Fitting a minibinder to the arsenate reductase ArsC

How does a small helical protein grip a surface crowded with charge? This site on ArsC, an arsenate reductase from Actinomycetes, mixes arginines and acidic residues with a few greasy side chains. Salt bridges here must compete with water, and a charge that suits one neighbour may repel the next. All structures and binding outcomes below are computed, with none measured in the lab.

The target sequence: MTHATDGLPARAVGLQLDRIADELADRFHGVFGRETVELFVRETYDLLAEHATVTVHLPALTARFARERLLDLGRAEGLTQVTVPQVLFLCVHNVGRSQMAAALLDHHAFGRVTVRSAGSQPQGEIPEIITAALRELHVPLEAAYPKPLTDEVLRASDVVVTMGCGDACAIYPGKRYLDWDIPDPAGEPLHVVRRIRDEIDRHVRGLLDELSNQP

The starting binder, 71 residues long: SEEEIFKIALEIVSGLFDNLEDRDIFEKMFEKLYPSRNDPEEYEYQKKYLLEFLSNKPEILEEFIKYLKLQ

Folding the sequences together gives this model.
């Protein structure tokens, strides 16, 4: 039986990336040329593959992450219409704290905030205990995956929130940088994960209130 | 199947958005709706999210309501 580290054949991957590029080129028609889209799709696949433990899902994750990266690039370059503020949550591995924070803010925002998350050293998988703790609040964490910090997501974000990743990101003028002192949920029992979730939720609600009161 | 109808509705409704960021927001919300279908409390919660987000987008809202009526 093949394991999570087995990849698709190289030719099959190429065909899937071409199909992804076709779809994204249509979506970003009038914003990016196909050459730019193709470059981002290939680069995104390589970025995810570098950190992946499961390669059979890489084309689907590539499509999702490339789409987000292109949205961020369009926002950062002033090529697309901005409608809401964008918040980036960053932790070390992007499997715990930043995933919980992103899911909670997205849940409460009702589309009033664009939410991103990343890891300074993305690796591993989102533990089931994280998903279970969020499900108790009716906050789905479906299809979540660890992803690296990119220049475009940092440039596109209005607020950057770090949780235990130190000097992981560049500082750009005109952005809000917040550091939340949140315990790492890794390896903790459910009652501890619940407390961490609730602490994050309090910070997230406070941030959302601030963003909702801005013109 | 229900899943196929859901996926088709996602593509049709999301394709009506002119703004790429709003489309992405909608798609994320809509993709939570189908998995919640077997928990009535969660489903109504997710449906409320979508209806509220679409409240100022009447042409898109009408298309989403067509999907809801198929359920």

The binder meets the target mainly through its second and third helices. Each variant is compared with the baseline, the best design so far.

Problem: Sort E21→K + E52→A into one of three bins: stronger binder, weaker binder, or no change.

Solution: Much weaker, by prediction. In the binder's second helix, E21 forms a salt bridge with target R75, while E52 in the third grazes target F110. Lysine would replace that attraction with repulsion, a plausible cause, but the variant has no reliable placement to inspect.

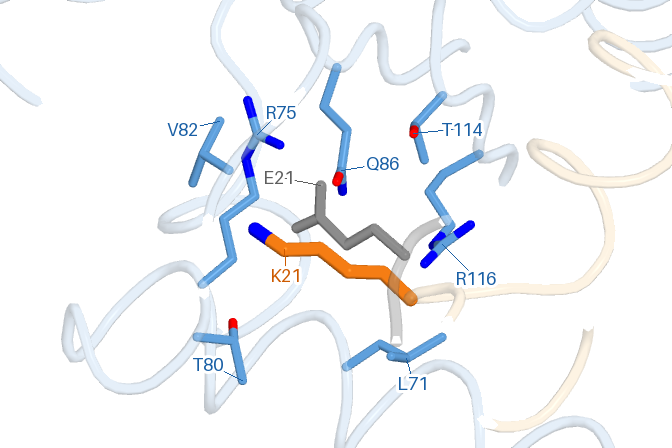
E21→K overlaid on the baseline pose near target R75, T80 and R116, with the old side chain gray, the new one orange and target residues blue. Each close-up shows one of several predicted models, with close polar atoms joined by dashes; some don't hold up in repeat predictions, and the text doesn't count them.

Problem: Is E27→Y + E52→L predicted to strengthen or weaken binding?

Solution: Predicted to weaken it greatly. Binder E27, in the second helix, pairs with target R27, and tyrosine cannot supply its charge. Leucine might suit target F110, but with the binding mode unresolved, neither change can be judged alone.

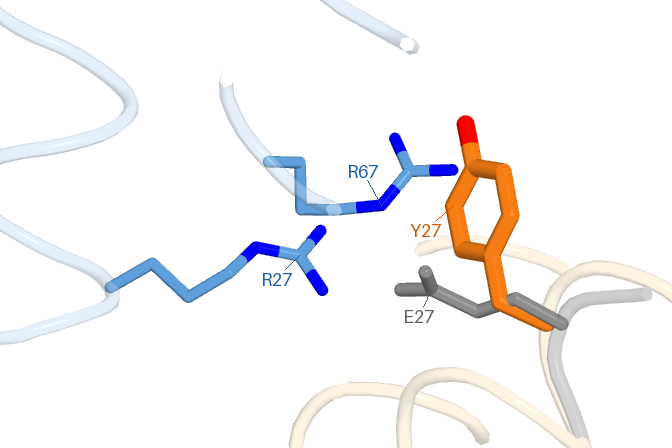
E27→Y overlaid on the baseline pose beside target R27 and R67.

Problem: What verdict would you give E21→L + R23→E?

Solution: Very unfavourable; predicted binding falls sharply. Binder R23 lies against target R27, so making it acidic looks sensible on paper. Leucine, however, gives up the bridge from binder E21 to target R75, and no dependable complex emerges.

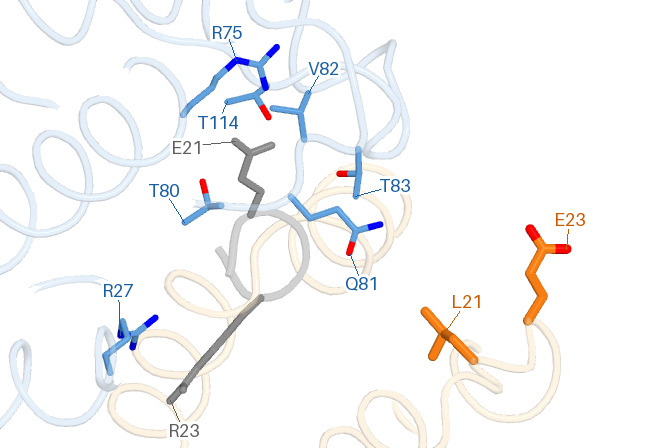
E21→L + R23→E overlaid on the baseline pose near target R27, R75 and T83.

Problem: Rank R23→L + Y49→F against the baseline: which is predicted to bind more strongly?

Solution: The baseline, by far. Binder Y49, in the third helix, rests on target H107 and F110 and hydrogen bonds to the histidine. Phenylalanine lacks the hydroxyl for that bond, and leucine removes binder R23's polar tip. Either could explain why the variant finds no settled position.

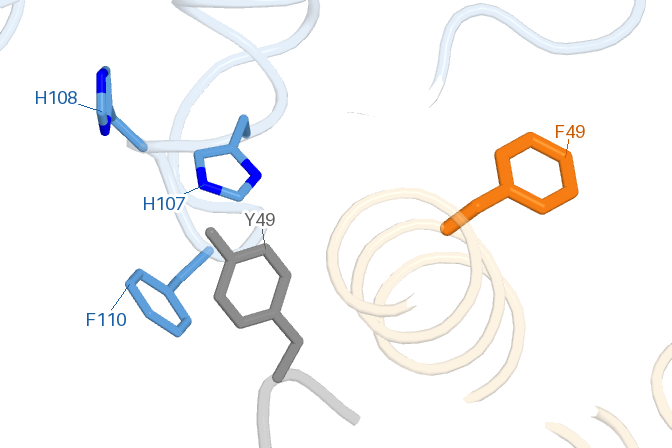
Y49→F overlaid on the baseline pose beside target H107, H108 and F110.

Problem: Does R23→K + E27→Y gain or lose predicted affinity?

Solution: It loses a great deal, and its placement is uncertain. Lysine preserves the charge at binder position 23, while tyrosine again removes the bridge to target R27. That repeated loss makes E27→Y a suspect, though it is never tested alone.

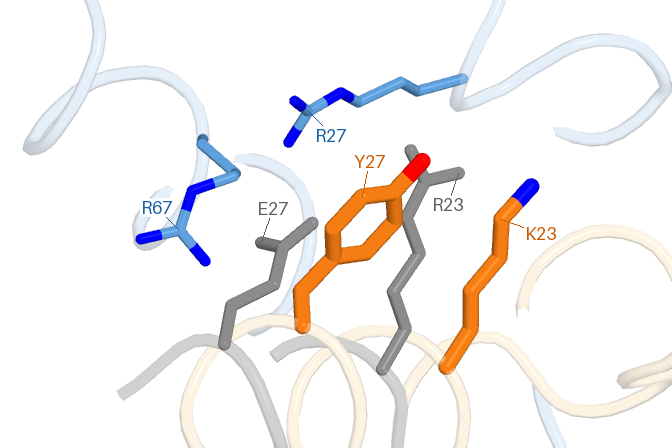
R23→K + E27→Y beside target R27 and R67.

Problem: Is N19→H + E21→R a stronger binder, a weaker one, or no different?

Solution: A far weaker one, as modelled. Binder N19, in the loop before the second helix, hydrogen bonds to the backbone of target Q81. Histidine may not reproduce that geometry, and arginine at binder position 21 would face target R75. Without a trustworthy complex, both explanations remain guesses.

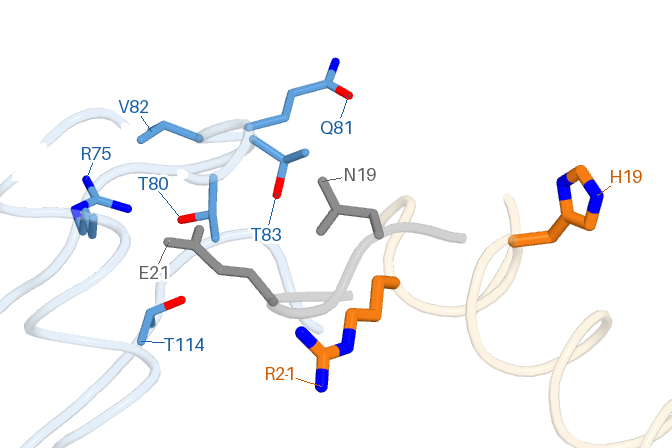
N19→H + E21→R overlaid on the baseline pose near target R75, Q81 and T83.

Problem: Should K28→R + Q46→F strengthen or weaken binding?

Solution: It is predicted to strengthen it. Binder K28, in the second helix, bridges to target E68 but sits near positive R116; arginine pairs with target D106 instead. In the binder's third helix, Q46 only skims target P140, whereas phenylalanine lies against target F110. Better charge pairing and aromatic contact may both help, and the pair enters the baseline.

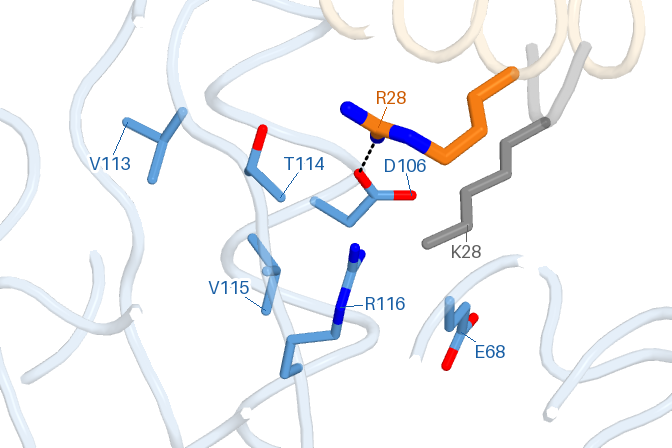
K28→R among target E68, D106 and R116.

Problem: What is the verdict on R23→Y + R28→K?

Solution: Strongly unfavourable, with predicted binding well down and no clear docking position. Restoring lysine may forfeit the bridge to target D106, but earlier designs dock with lysine there. That casts some suspicion on replacing binder R23, beside target R27, with tyrosine.

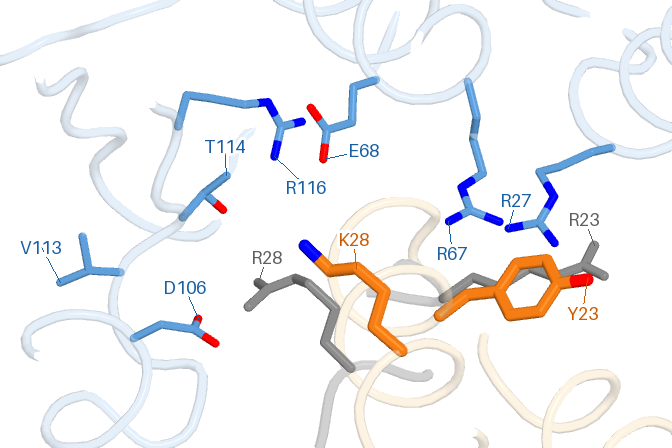
R23→Y + R28→K near target R27, E68 and D106.

Problem: Which ranks higher for binding, N19→Q + Y49→L or the baseline?

Solution: The baseline is predicted to bind more strongly. Glutamine, one carbon longer than asparagine, loses the backbone hydrogen bond to target Q81. Leucine still meets target F110, though without an aromatic face. Binder E21 gains contacts with target R75, T80 and Q81, apparently too little to compensate.

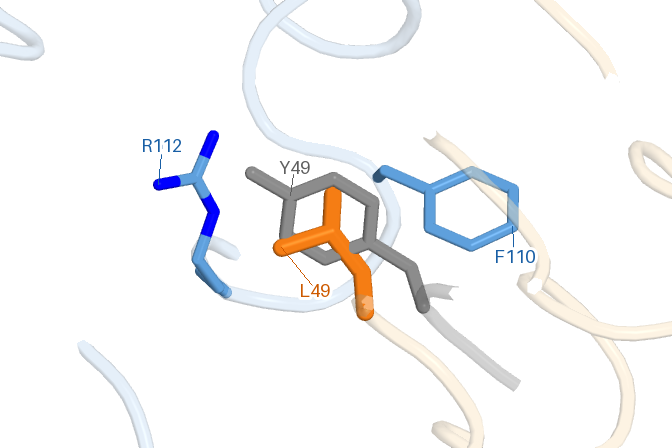
Y49→L beside target F110 and R112.

Problem: Explain whether E2→K + D24→Y gains or loses affinity.

Solution: It gains predicted affinity. Binder D24, in the second helix, touches only target L71 in the baseline. Tyrosine spreads across target R67, E68 and L71 and hydrogen bonds to E68, suiting a patch that is part greasy, part polar. Binder E27 also gains a bridge to target R67. Position 2, in the binder's first helix, has no lasting contact either way, so tyrosine is the likelier contributor. Both changes are kept.

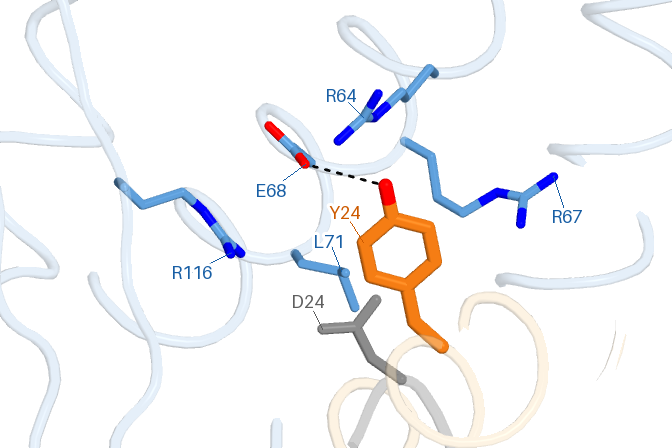
D24→Y among target R67, E68 and L71.

Problem: Where does M29→Y + K32→D belong: stronger, weaker, or unchanged?

Solution: Weaker, in the prediction. Binder M29, in the second helix, makes no consistent contact, while tyrosine reaches target D106, F110 and G111. But binder K32 lies against target E142, an awkward neighbour for aspartate. That contact goes, the binder shifts, and its third helix loses contacts with target P140 and F110. The charge reversal may be responsible.

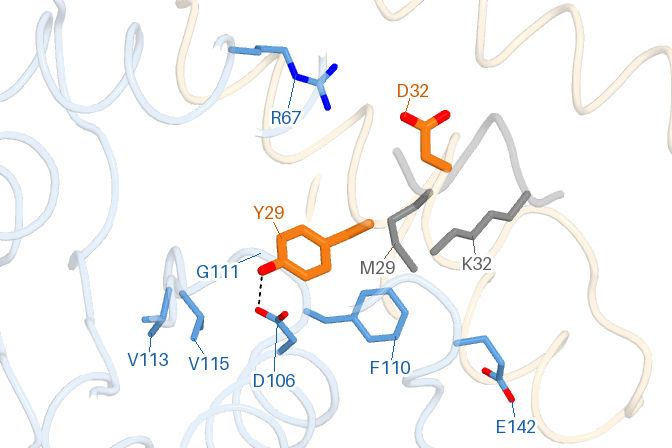
M29→Y + K32→D near target D106, F110 and E142.

Problem: Is Y24→F + F53→N expected to strengthen or weaken binding?

Solution: Expected to weaken it considerably. Without its hydroxyl, binder residue 24 loses the hydrogen bond to target E68 and leaves R67, touching L71 and R116 instead. In the binder's third helix, F53 covers target G111, where the absent side chain lets a ring approach closely. Small, polar asparagine loses that contact, so both changes probably cost something.

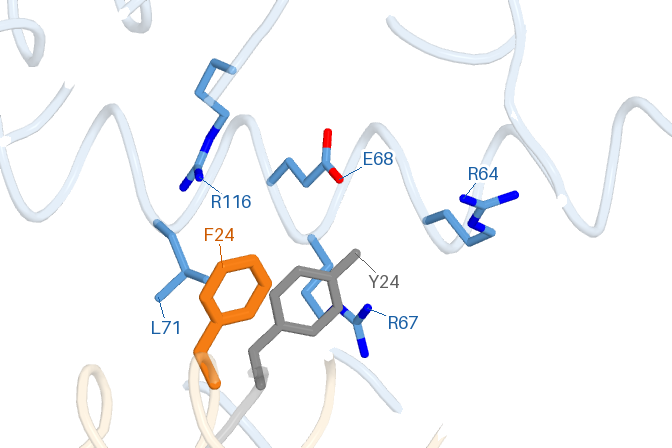
Y24→F among target R67, E68, L71 and R116.

Problem: How would you judge K48→P + E52→N?

Solution: Very unfavourable; modelled binding drops steeply. Binder K48 and E52 both lean on target F110, and neither replacement keeps hold of the target. Proline probably disturbs the third helix, since it lacks a backbone amide hydrogen. The binder shifts, and its Y24 and E27 both lose target R67.

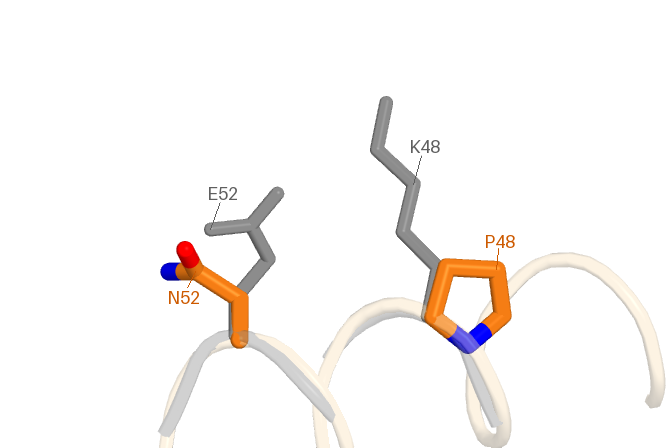
K48→P + E52→N with the old binder overlaid on the new pose and no target residue close enough to draw.

Problem: Rank R28→L + E41→M against the baseline.

Solution: The baseline is predicted to be far stronger. Binder R28 now bridges target D106 and E142, an acidic pair poorly suited to leucine. Binder E41, in the third helix, merely brushes target H138. Losing the arginine seems the likelier cause, though the variant cannot be placed reliably.

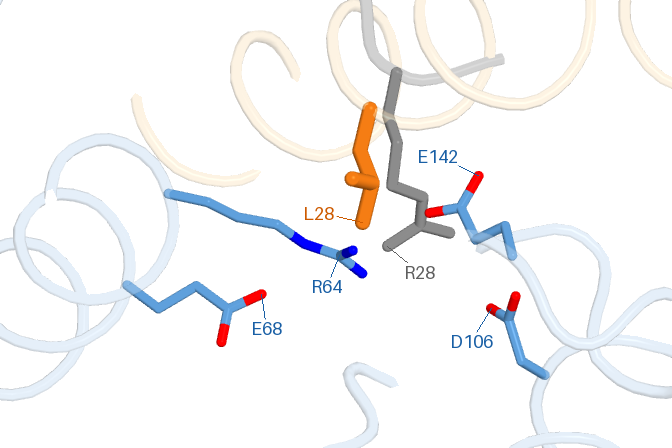
R28→L overlaid on the baseline pose near target E68, D106 and E142.

Problem: Is affinity gained or lost with R28→H + Y45→F?

Solution: Predicted affinity is lost. Histidine, shorter and mostly neutral, swaps both of binder R28's salt bridges for a hydrogen bond to target D106. In the third helix, phenylalanine stays against target H107 but loses Y45's hydrogen bond to it and trades P140 for F110. A new bridge from binder K32 to target D106 seemingly cannot make up the difference.

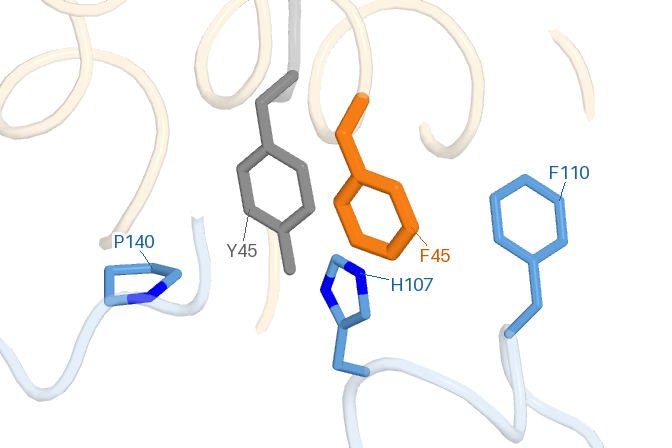
Y45→F beside target H107, F110 and P140.

Problem: Sort R23→S + Y45→I as stronger, weaker, or unchanged.

Solution: Much weaker by prediction, with no convincing binding mode. Serine removes a positive charge near target R27, which might be expected to help. Isoleucine, however, offers neither the ring nor the hydroxyl that binder Y45 presents to target H107 and P140.

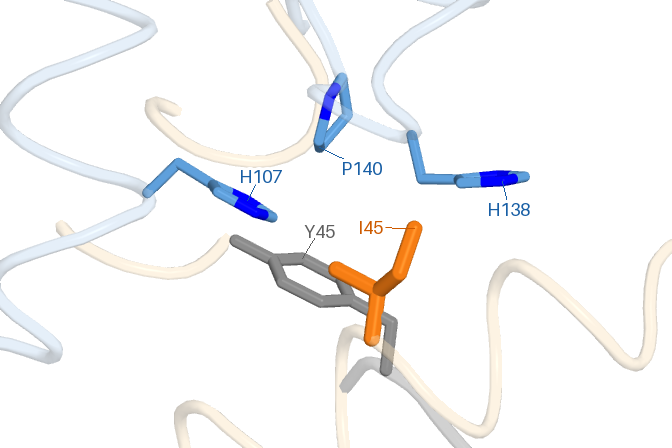
Y45→I overlaid on the baseline pose beside target H107, H138 and P140.

Problem: Is E27→R + E52→R predicted to strengthen or weaken binding?

Solution: Predicted to weaken it severely. Binder E27 bridges target R27 and R67, so an arginine there would face two like charges, and binder E52 rests on target F110. The variant adopts a different pose in which neither new arginine holds a contact, consistent with repulsion.

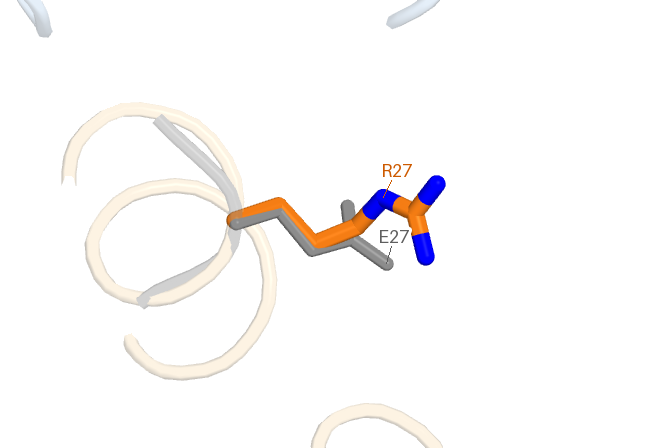
E27→R with the old binder overlaid on the new pose and no target residue close enough to draw.

Problem: What verdict does E21→Q + M29→Y earn?

Solution: Favourable; predicted binding goes up. Binder E21 no longer bridges target R75 in this baseline and only skims L71 and T114. Glutamine, neutral but still polar, nestles against target T114 and hydrogen bonds to R116. Tyrosine at 29 just grazes target D106 and E142, so glutamine may matter more. Elsewhere, binder E11 gains a bridge to target R27, while binder R28 loses its bridge to target D106. Both changes are carried forward.

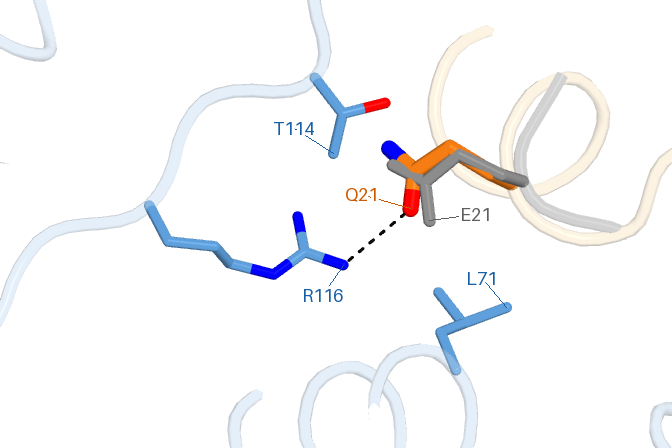
E21→Q beside target L71, T114 and R116.

This variant is the best overall, with a confidently modelled interface and far better predicted binding than the start. It carries E2→K + E21→Q + D24→Y + K28→R + M29→Y + Q46→F.

The final sequence: SKEEIFKIALEIVSGLFDNLQDRYIFERYFEKLYPSRNDPEEYEYFKKYLLEFLSNKPEILEEFIKYLKLQ

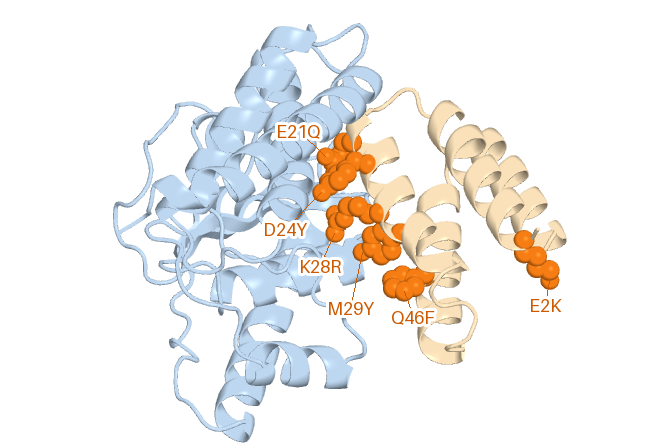
The final complex, with the target pale blue, the binder pale orange and side chains that differ from the start as orange spheres.

What does this target want? Since changes come in pairs, individual preferences are inferences. Along the binder's second helix and the loop before it, the predictions favor asparagine at 19 for the backbone of target Q81, glutamine at 21 for T114 and R116, tyrosine at 24 for R67, E68 and L71, and glutamate at 27 for R27 and R67. Lysine at binder position 32 complements target E142. Arginine fares best at binder positions 23 and 28, although their final contacts, close to like charges, do not explain why.

On the binder's third helix, the predictions favor tyrosines at 45 and 49, glutamate at 52 and phenylalanine at 53, together covering target H107, F110, G111 and P140. They argue against positive charge at binder positions 21 and 27, an acid at 32, proline within the third helix, and stripping the hydroxyls from the tyrosines at 24, 45 and 49.